# Nanobody design against ribonuclease VapC

The target is ribonuclease VapC from Acidobacteriota.

Target sequence: MAEHAEVLVDSSVWVDYFNGEDEAVERLNFLIHGARILVCGQIRQEVLQGSRDEKAFAKVEKQMALWESIPEEPADFTEAAHLFARLRWKGMTIPPSDCLIAAVAIRKNLLLYTSDADFDEIPRLRRYKP

Starting nanobody, numbered sequentially along the chain: QVQLVESGGGSVQAGGSLRLSCAASGNTPGIRAIGWFRQAPGKEREGVAALSTRRRSTYYADSVKGRFTVSLDNAKNTVYLQMNSLKPEDTALYYCAATLNKIVWNYLDPSEYSYWGQGTQVTVSA

Predicted complex (target, then binder):
């Protein structure tokens, strides 16, 4: 692992972290000390849209605002479409949102930290392994 | 849009087993979680067991851990609930439920789920 690893932290990990899951809490606290933790717009939307009410939404929004953003670019949507199509041609269906997150990670050469197994099917995607 | 049809309910004696099935149709690739819920007369609907399609993980209520197993057959778009060592307190109407295209915060919370089957009755006699 690089000394200044840049880690894109996916929605599934944020949910585990906010729910107090031991592994996620331990690992994210470790990353705060030695890596750059990043989020993109798709990840922010996914975490926030699951909130139960306005109070929960505001709380999560405040917490998510602490982290550095990597904005999606038009090229990410094109690459996401390409990833989706290539996998579909092989008989695999991966959510479009996962393809977009993967496209951002590939463009910026980031390690993706996620609990979702869907990302295992995406070629050239580097994974953070806790 | 997803349609869910439960089957496999029935009556058994305490200690017995049943296997429930939930056949899913429609936008099945969009399903993010499928869960089993139950409601006994006079009680609130409660989560029993659930499966995340994206994490490929399972979740169980404490009251059923070690006795119930949820599993998925992708080829048939069918989720199963294997119920072993059944107790009279497992008597309830069992529902299959699914949610699409959103992150799930609590897999056993009925409010996370948008699509519901009509339910199948499980009755466990002493």
């Amino acid at each position: 692992m690089a000394e200044h690893a840049e880690v894109l932290v996916d929605s599934s990990v944020w949910v585990d972290y906010f729910n107090g899951e031991d592994e996620a809490v331990e690992r994210l606290n470790f990353l705060i000390h030695g890596a750059r933790i990043l989020v993109c717009g798709q990840i922010r939307q996914e975490v926030l849209q699951g909130s139960r009410d306005e109070k929960a939404f505001a709380k999560v929004e405040k917490q998510m605002a602490l982290w550095e953003s990597i904005p999606e670019e038009p090229a990410d949507f094109t690459e996401a479409a390409h990833l989706f199509a290539r996998l579909r041609w092989k008989g695999m269906t991966i959510p479009p949102s996962d393809c977009l997150i993967a496209a951002v990670a590939i463009r910026k050469n980031l390690l993706l930290y996620t609990s979702d197994a869907d990302f295992d099917e995406i070629p050239r995607l580097r994974r953070y392994k806790p | 849009q997803v349609q869910l049809v439960e089957s496999g309910g029935g009556s058994v004696q305490a200690g017995g087993s049943l296997r429930l099935s939930c056949a899913a149709s429609g936008n099945t690739p969009g399903i993010r979680a499928i869960g089993w819920f139950r409601q006994a007369p006079g009680k609130e609907r409660e989560g029993v067991a659930a499966l995340s399609t994206r994490r490929r993980s399972t979740y169980y209520a404490d009251s059923v851990k070690g006795r119930f197993t949820v599993s998925l057959d992708n080829a048939k778009n069918t989720v199963y609930l294997q119920m072993n060592s059944l107790k009279p307190e497992d008597t309830a109407l069992y529902y299959c439920a699914a949610t699409l295209n959103k992150i799930v915060w609590n897999y056993l919370d009925p409010s996370e789920y948008s699509y519901w089957g009509q339910g199948t009755q499980v009755t466990v006699s002493a």

All structures here are computed rather than measured, so every effect on binding is a prediction.

## CDR1 and the middle of CDR3

Once P29S is made, the binder is predicted to hold the target about as before. Its P29, in CDR1, only grazes the target's T93, and serine does the same. Such a marginal contact seems to need neither the ring nor the stiffness of proline. The starting design remains the template, the best design so far and the one on which the next mutant is built.

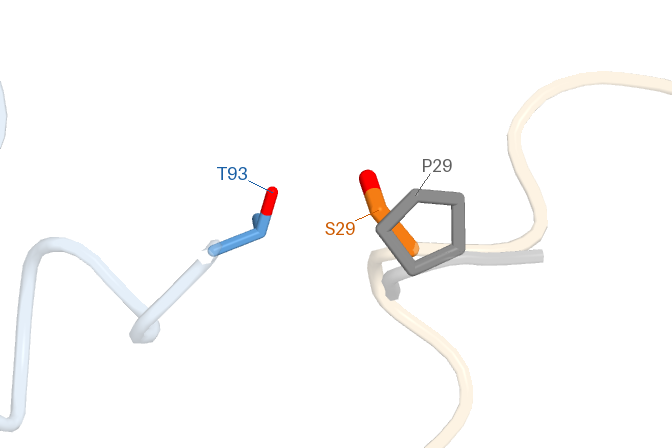
P29S beside the target's T93, with the old side chain in gray, the new one in orange and target residues in blue. Each close-up shows one of several predicted models, with close polar atoms joined by dashes; a bond that most other predictions lack is treated as absent in the text.

According to the prediction, I34V+N101S+V104P makes the binder worse at holding the target. In the template, I34 in CDR1 has no lasting contact, while N101 and V104 in CDR3 merely brush the target's Q49 and V15, respectively. The mutant cannot be placed reliably on the target, and the loss of such light contacts hardly explains that. Proline may distort the backbone between the binder's I103 and W105, both of which lie against the target, but the swaps are not tested separately. None is kept.

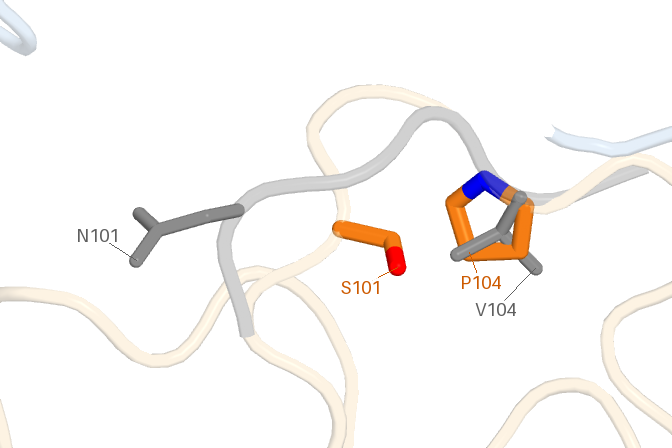
V104P and N101S, with no target residue near enough to be drawn.

R55H+I103M+W105N is probably a far weaker binder, as modeled. The template's R55, in CDR2, forms a salt bridge with the target's D16, hydrogen-bonds to the backbone of S12 and rests against S12 and S115. In CDR3, I103 covers the target's S11, S12 and V15, while W105 lies across V15, F18, V47 and G50 and makes a backbone hydrogen bond with N19. The mutant has no dependable binding position. Histidine is shorter than arginine and mostly uncharged, and asparagine offers little to a hydrophobic patch, so several anchors are plausibly weakened together. The template stands.

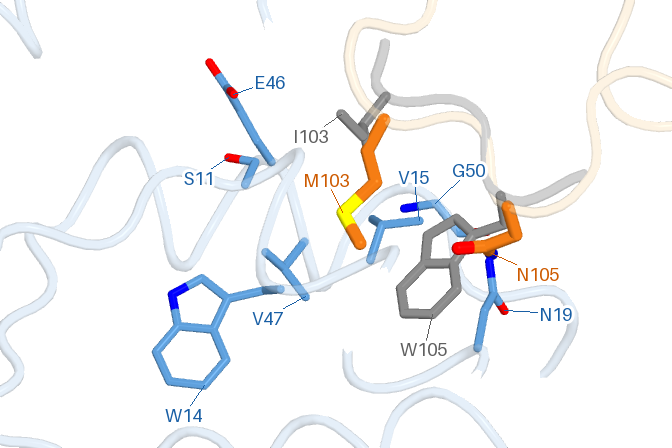
I103M and W105N, overlaid on the template's pose, with the target's S11, V15, N19, E46, V47 and G50.

## The acidic cluster and its neighbors

Following K102R, the complex is predicted to be more stable. The binder's K102, in CDR3, only skims the target's Q49. Arginine instead reaches into an acidic cluster, forming salt bridges with the target's D10, E46, D98 and D116 and lying against D98 and F119. Its broad, positively charged tip is well suited to sharing several carboxylates, which likely explains the gain.

The whole pose shifts as well. The binder's R32 gains a salt bridge to the target's D118, R55 a hydrogen bond to S115, and I103 contact with E46. In exchange, R54 no longer rests on the target's D116, R55 loses its bond to the S12 backbone, and R56 leaves A117. This mutant becomes the template.

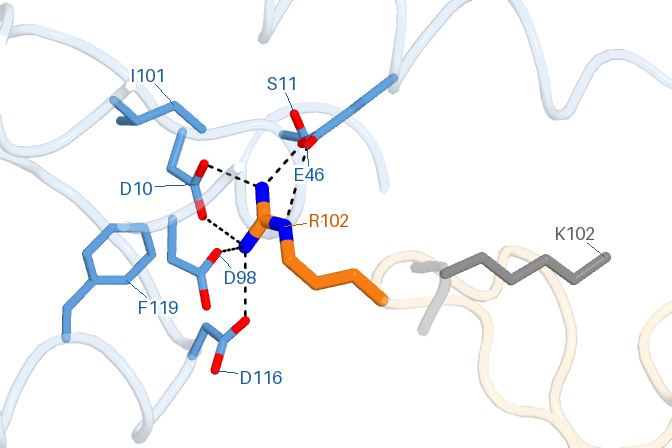
K102R, with the old binder overlaid on the new pose, among the target's D10, E46, D98, D116 and F119.

With R32Y+R54F+W105F adopted, the binder is expected to bind far more loosely. The template's R32, in CDR1, pairs with the target's D116 and D118. Its R54, in CDR2, also pairs with D118 and shares a backbone hydrogen bond with A117. Aromatic rings cannot replace those charges, and phenylalanine offers less surface than W105 to the patch around the target's V15 and F18. No reliable pose emerges, so the cost cannot be divided among the swaps, and all are dropped.

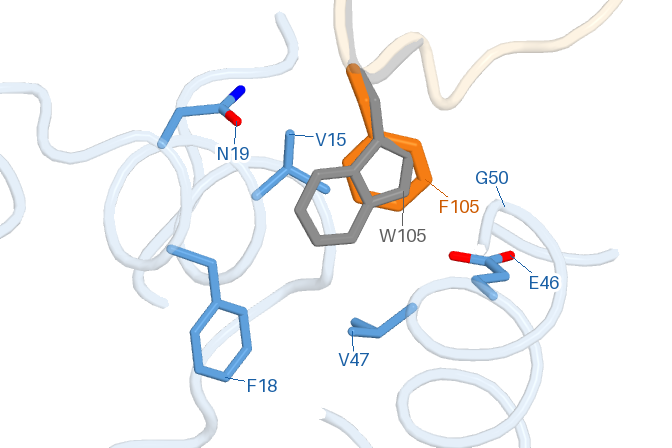
W105F, overlaid on the template's pose, with the target's V15, F18, N19, V47 and G50.

The prediction has R102Y+D109S making the binder much worse at holding the target. The template's R102 sits in the acidic cluster, and its D109, also in CDR3, forms a salt bridge with the target's R52. Both swaps remove a charge, and the mutant finds no convincing placement. A bulky, neutral tyrosine among carboxylates is the likelier problem, although this pair alone cannot show it. The template is unchanged.

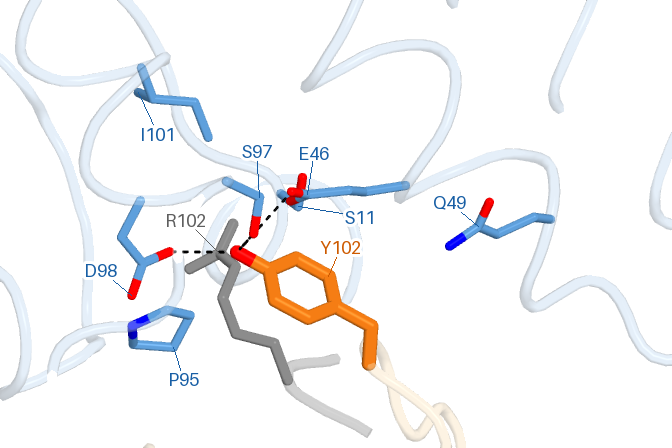
R102Y near the target's E46, Q49, P95, S97 and D98.

## CDR2, CDR3 and the target's charged surface

G30S+R55K+S57K is modeled as a probable gain in binding. The binder's position 30, in CDR1, and position 57, in CDR2, make no persistent contact before or after. Lysine at 55 keeps the salt bridge to the target's D16 and rests against S115, where arginine made a hydrogen bond. These contacts do not explain the gain. The extra positive charge at 57 might favor the approach to an acidic surface, but no swap can be credited alone. All three enter the template.

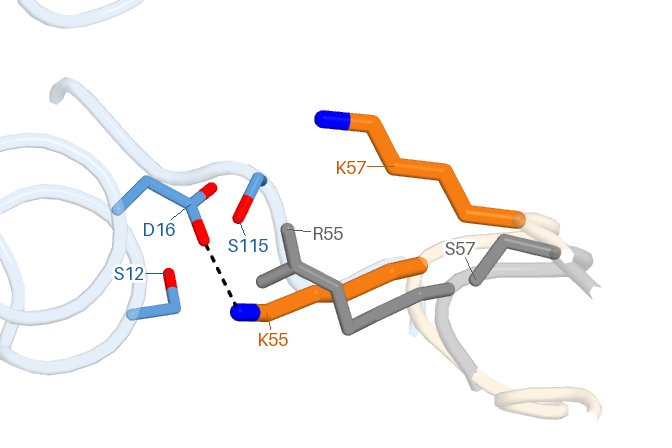
R55K and S57K, shown with the target's S12, D16 and S115.

After S30T+I103F+D109N, the computed complex is far less stable. In this template the binder's S30 has no regular partner and D109 only just reaches the target's R52, whereas I103 fits against the target's S11, S12 and E46. The mutant cannot be positioned with confidence. A rigid phenyl ring may be too large for the space that isoleucine fills, though the other swaps could contribute. The mutant is set aside.

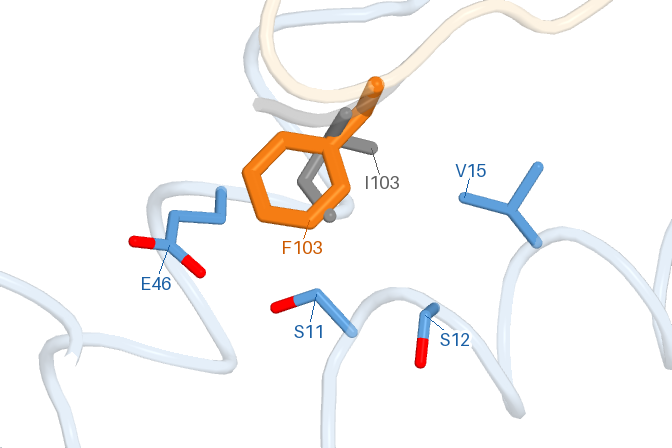
I103F beside the target's S11, S12, V15 and E46.

Once R102H is introduced, the binder is predicted to bind more loosely. Histidine lies against the target's P95 and hydrogen-bonds to S97 and D98, but the arginine's salt bridges to D10, E46, D98 and D116 are gone. The binder's I103 also loses contact with the target's S12. This single swap suggests that hydrogen bonds from a shorter, largely neutral side chain do not make up for a positive charge in the cluster. The template keeps R102.

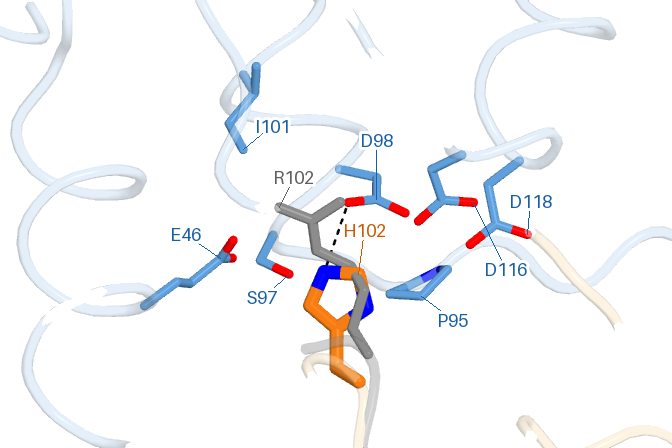
R102H among the target's E46, P95, S97, D98 and D116.

By the prediction, R54F+K55R+R56W leaves the binder far less able to hold the target. In the template, these consecutive CDR2 residues each meet a target aspartate: R54 pairs with D118, K55 with D16 and R56 with D120. The mutant has no trustworthy pose. Arginine at 55 already reached D16 in earlier templates, so suspicion falls mainly on the large, uncharged rings placed on either side of it. None of the swaps is retained.

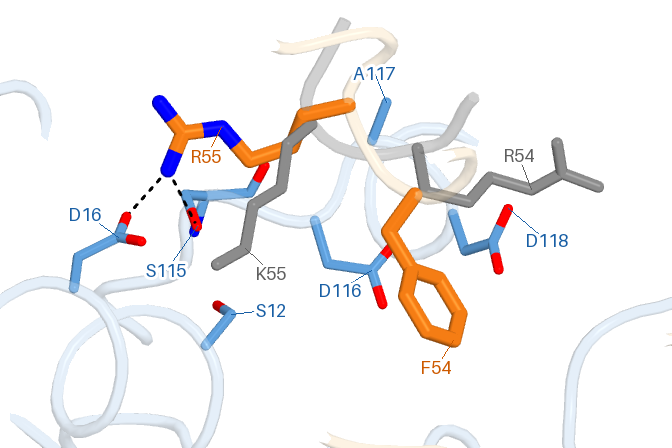
K55R and R54F, shown with the target's D16, S115, D116, A117 and D118.

R54N+R102K is probably a stronger binder, according to the modeling. At the binder's position 54, asparagine gives up the salt bridge to the target's D118, but it nestles against D116, hydrogen-bonds to it and keeps the backbone bond with A117. Lysine at 102 forms salt bridges with the target's E46 and D98, hydrogen-bonds to S97 and lies against E46, P95 and D98, though it lacks the arginine's links to D10 and D116. The binder's R56 regains contact with the target's A117.

Lysine is the starting residue at 102, yet it now occupies the cluster it originally missed, so its role evidently depends on the pose and its neighbors. The swaps may be complementary, with N54 taking up the target's D116 as position 102 releases it. Both go into the template.

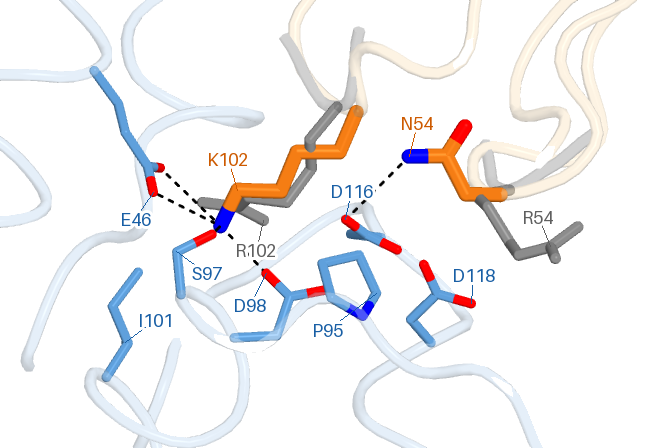
R102K and R54N, shown with the target's E46, P95, S97, D98, D116 and D118.

## The rim around the acidic cluster

Following P29V+K55N, the complex is expected to be much less stable. Valine loses the proline's faint touch on the target's T93, and N55 only brushes S115, leaving D16 without its salt bridge. The binder's R32 moves from the target's T93 and P95 to pair with D116, and N54 rearranges against A117, losing the bond between their backbones. Since serine was tolerated at 29, the lost charge at 55 is the more plausible cause. The template stays.

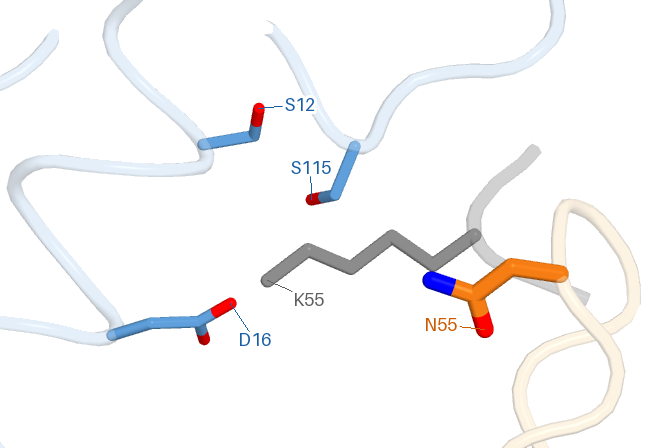
K55N beside the target's S12, D16 and S115.

With R32G+S111N in place, predicted binding is far looser. The template's R32 hydrogen-bonds to the backbone of the target's T93, lies along P95 and pairs with D118. Glycine does none of this, and the binder's N54 also loses its hydrogen bond to the target's D116. At 111, in CDR3, only a glancing contact with the target's R52 disappears, which points to R32G as the main cost. New contacts from the binder's I103 to the target's V15, and from W105 to the V47 backbone, do not compensate. Both swaps are discarded.

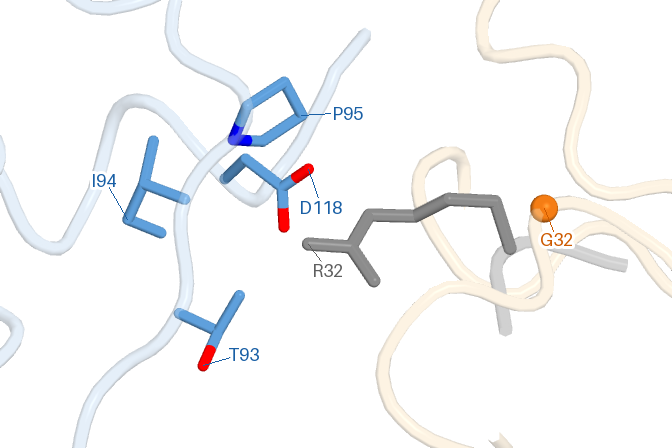
R32G beside the target's T93, I94, P95 and D118.

According to the prediction, N54L+K55N+W105Y gives the binder a much poorer hold on the target. Leucine cannot reproduce N54's side-chain hydrogen bond to the target's D116, and asparagine lacks K55's charge for D16. Tyrosine is smaller and more polar than W105, which spans the target's V15, F18, V47 and G50. With no credible pose and several anchors altered, the mutant says little about tyrosine itself. It is not carried forward.

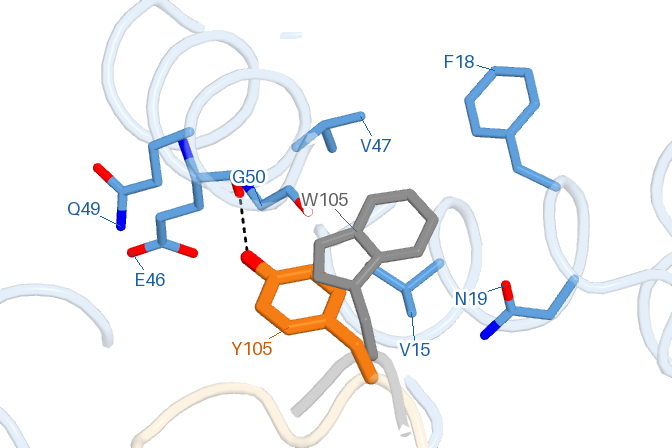
W105Y near the target's V15, F18, N19, V47 and G50.

K55N+R56K is, in the model, probably a much weaker binder. N55 hydrogen-bonds to the backbone of the target's S115 but gives up the salt bridge to D16. K56 keeps a positive charge yet holds neither A117 nor D120, both of which arginine reached. The binder's R32 again trades the target's T93 for D116, N54 resettles against A117, and I103 loses S12. Similar movements accompanied P29V+K55N, suggesting that K55 helps keep its neighbors in register. The template retains K55 and R56.

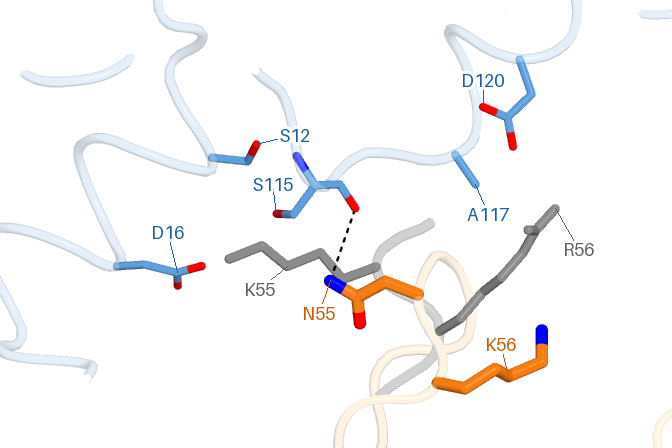
K55N and R56K, shown with the target's S12, D16, S115, A117 and D120.

After K55F+I103D+S111T, the modeled complex is far less stable. Phenylalanine removes the binder's charge partner for the target's D16. Aspartate replaces the hydrophobic I103, which rests on the target's S11 and S12, and brings a negative charge close to the acidic cluster. Either could be costly, whereas the binder's S111 hardly reaches the target's R52. No pose is reliable enough to separate the effects, and the mutant is dropped.

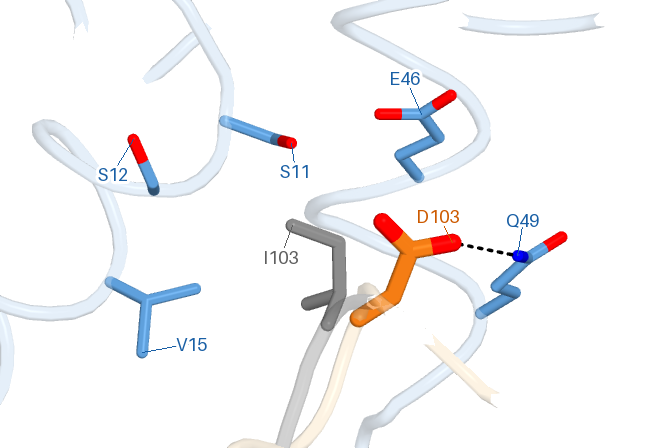
I103D near the target's S11, S12, V15 and E46.

Once K55Y is adopted, the binder is predicted to bind much more loosely. Tyrosine lies against the target's S12 and D116 but cannot form the salt bridge to D16. Elsewhere, the binder's K102 loses contact with the target's P95, I103 with S12, and D109 with R52. This swap isolates position 55 and supports the inference that added surface is no substitute for a positive charge there. K55 stays.

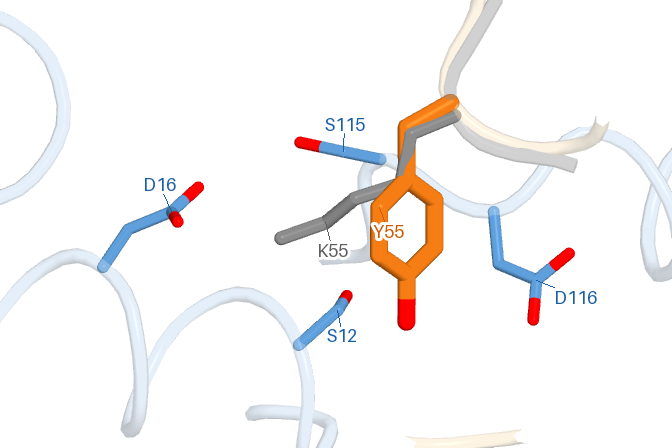
K55Y among the target's S12, D16, S115 and D116.

The prediction finds that D109Q leaves the binder about equally good at holding the target. The binder's D109 forms a salt bridge with the target's R52, and glutamine makes no stable contact. That bridge comes and goes between templates and appears to contribute little, perhaps because water competes for it. The template keeps D109.

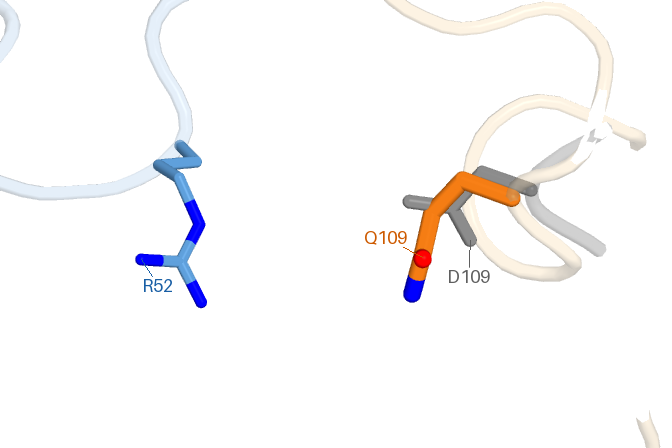
D109Q beside the target's R52.

## What the target wants from a binder

The best design is the template reached with R54N+R102K. It differs from the start by G30S+R54N+R55K+S57K, with position 102 back at lysine. It is predicted to bind far better than the start, and its interface is modeled with confidence.

Final sequence: QVQLVESGGGSVQAGGSLRLSCAASGNTPSIRAIGWFRQAPGKEREGVAALSTNKRKTYYADSVKGRFTVSLDNAKNTVYLQMNSLKPEDTALYYCAATLNKIVWNYLDPSEYSYWGQGTQVTVSA

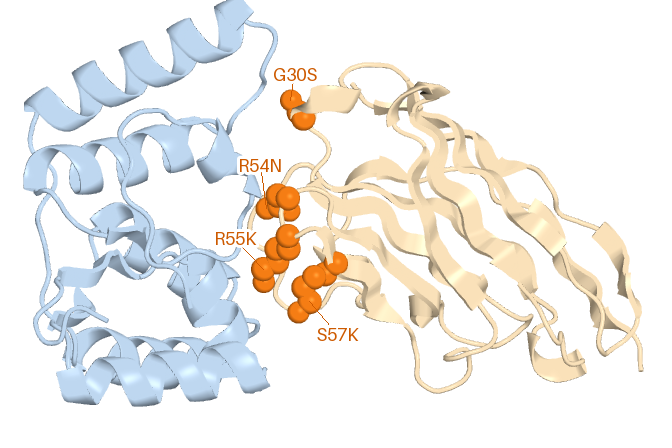
The whole final complex, with the target in pale blue, the binder in pale orange and the side chains that differ from the start as orange spheres.

The predictions favor long, positively charged side chains aimed at the target's carboxylates. The clearest cases are binder position 55, facing the target's D16, and position 102, facing E46 and D98. Lysine or arginine can make these bridges, depending on the pose, while tyrosine at 55 and histidine at 102 each weaken predicted binding on their own. Combined swaps also argue for keeping the binder's R32 against the target's T93, P95 and D118, and R56 against A117 and D120. Position 54 need not be charged, since asparagine serves against the target's D116 when paired with K102.

Beside this charged network, the favored designs keep I103 on the target's S11 and S12, and W105 across V15, F18, V47 and G50. Every replacement at these positions accompanies a large predicted loss, though always alongside other swaps. Binder positions 29 and 109 look more forgiving, accepting serine and glutamine respectively. The changes to avoid are neutral or aromatic replacements at the charged anchors and, more tentatively, an acid at 103, a proline at 104 or a smaller side chain at 105.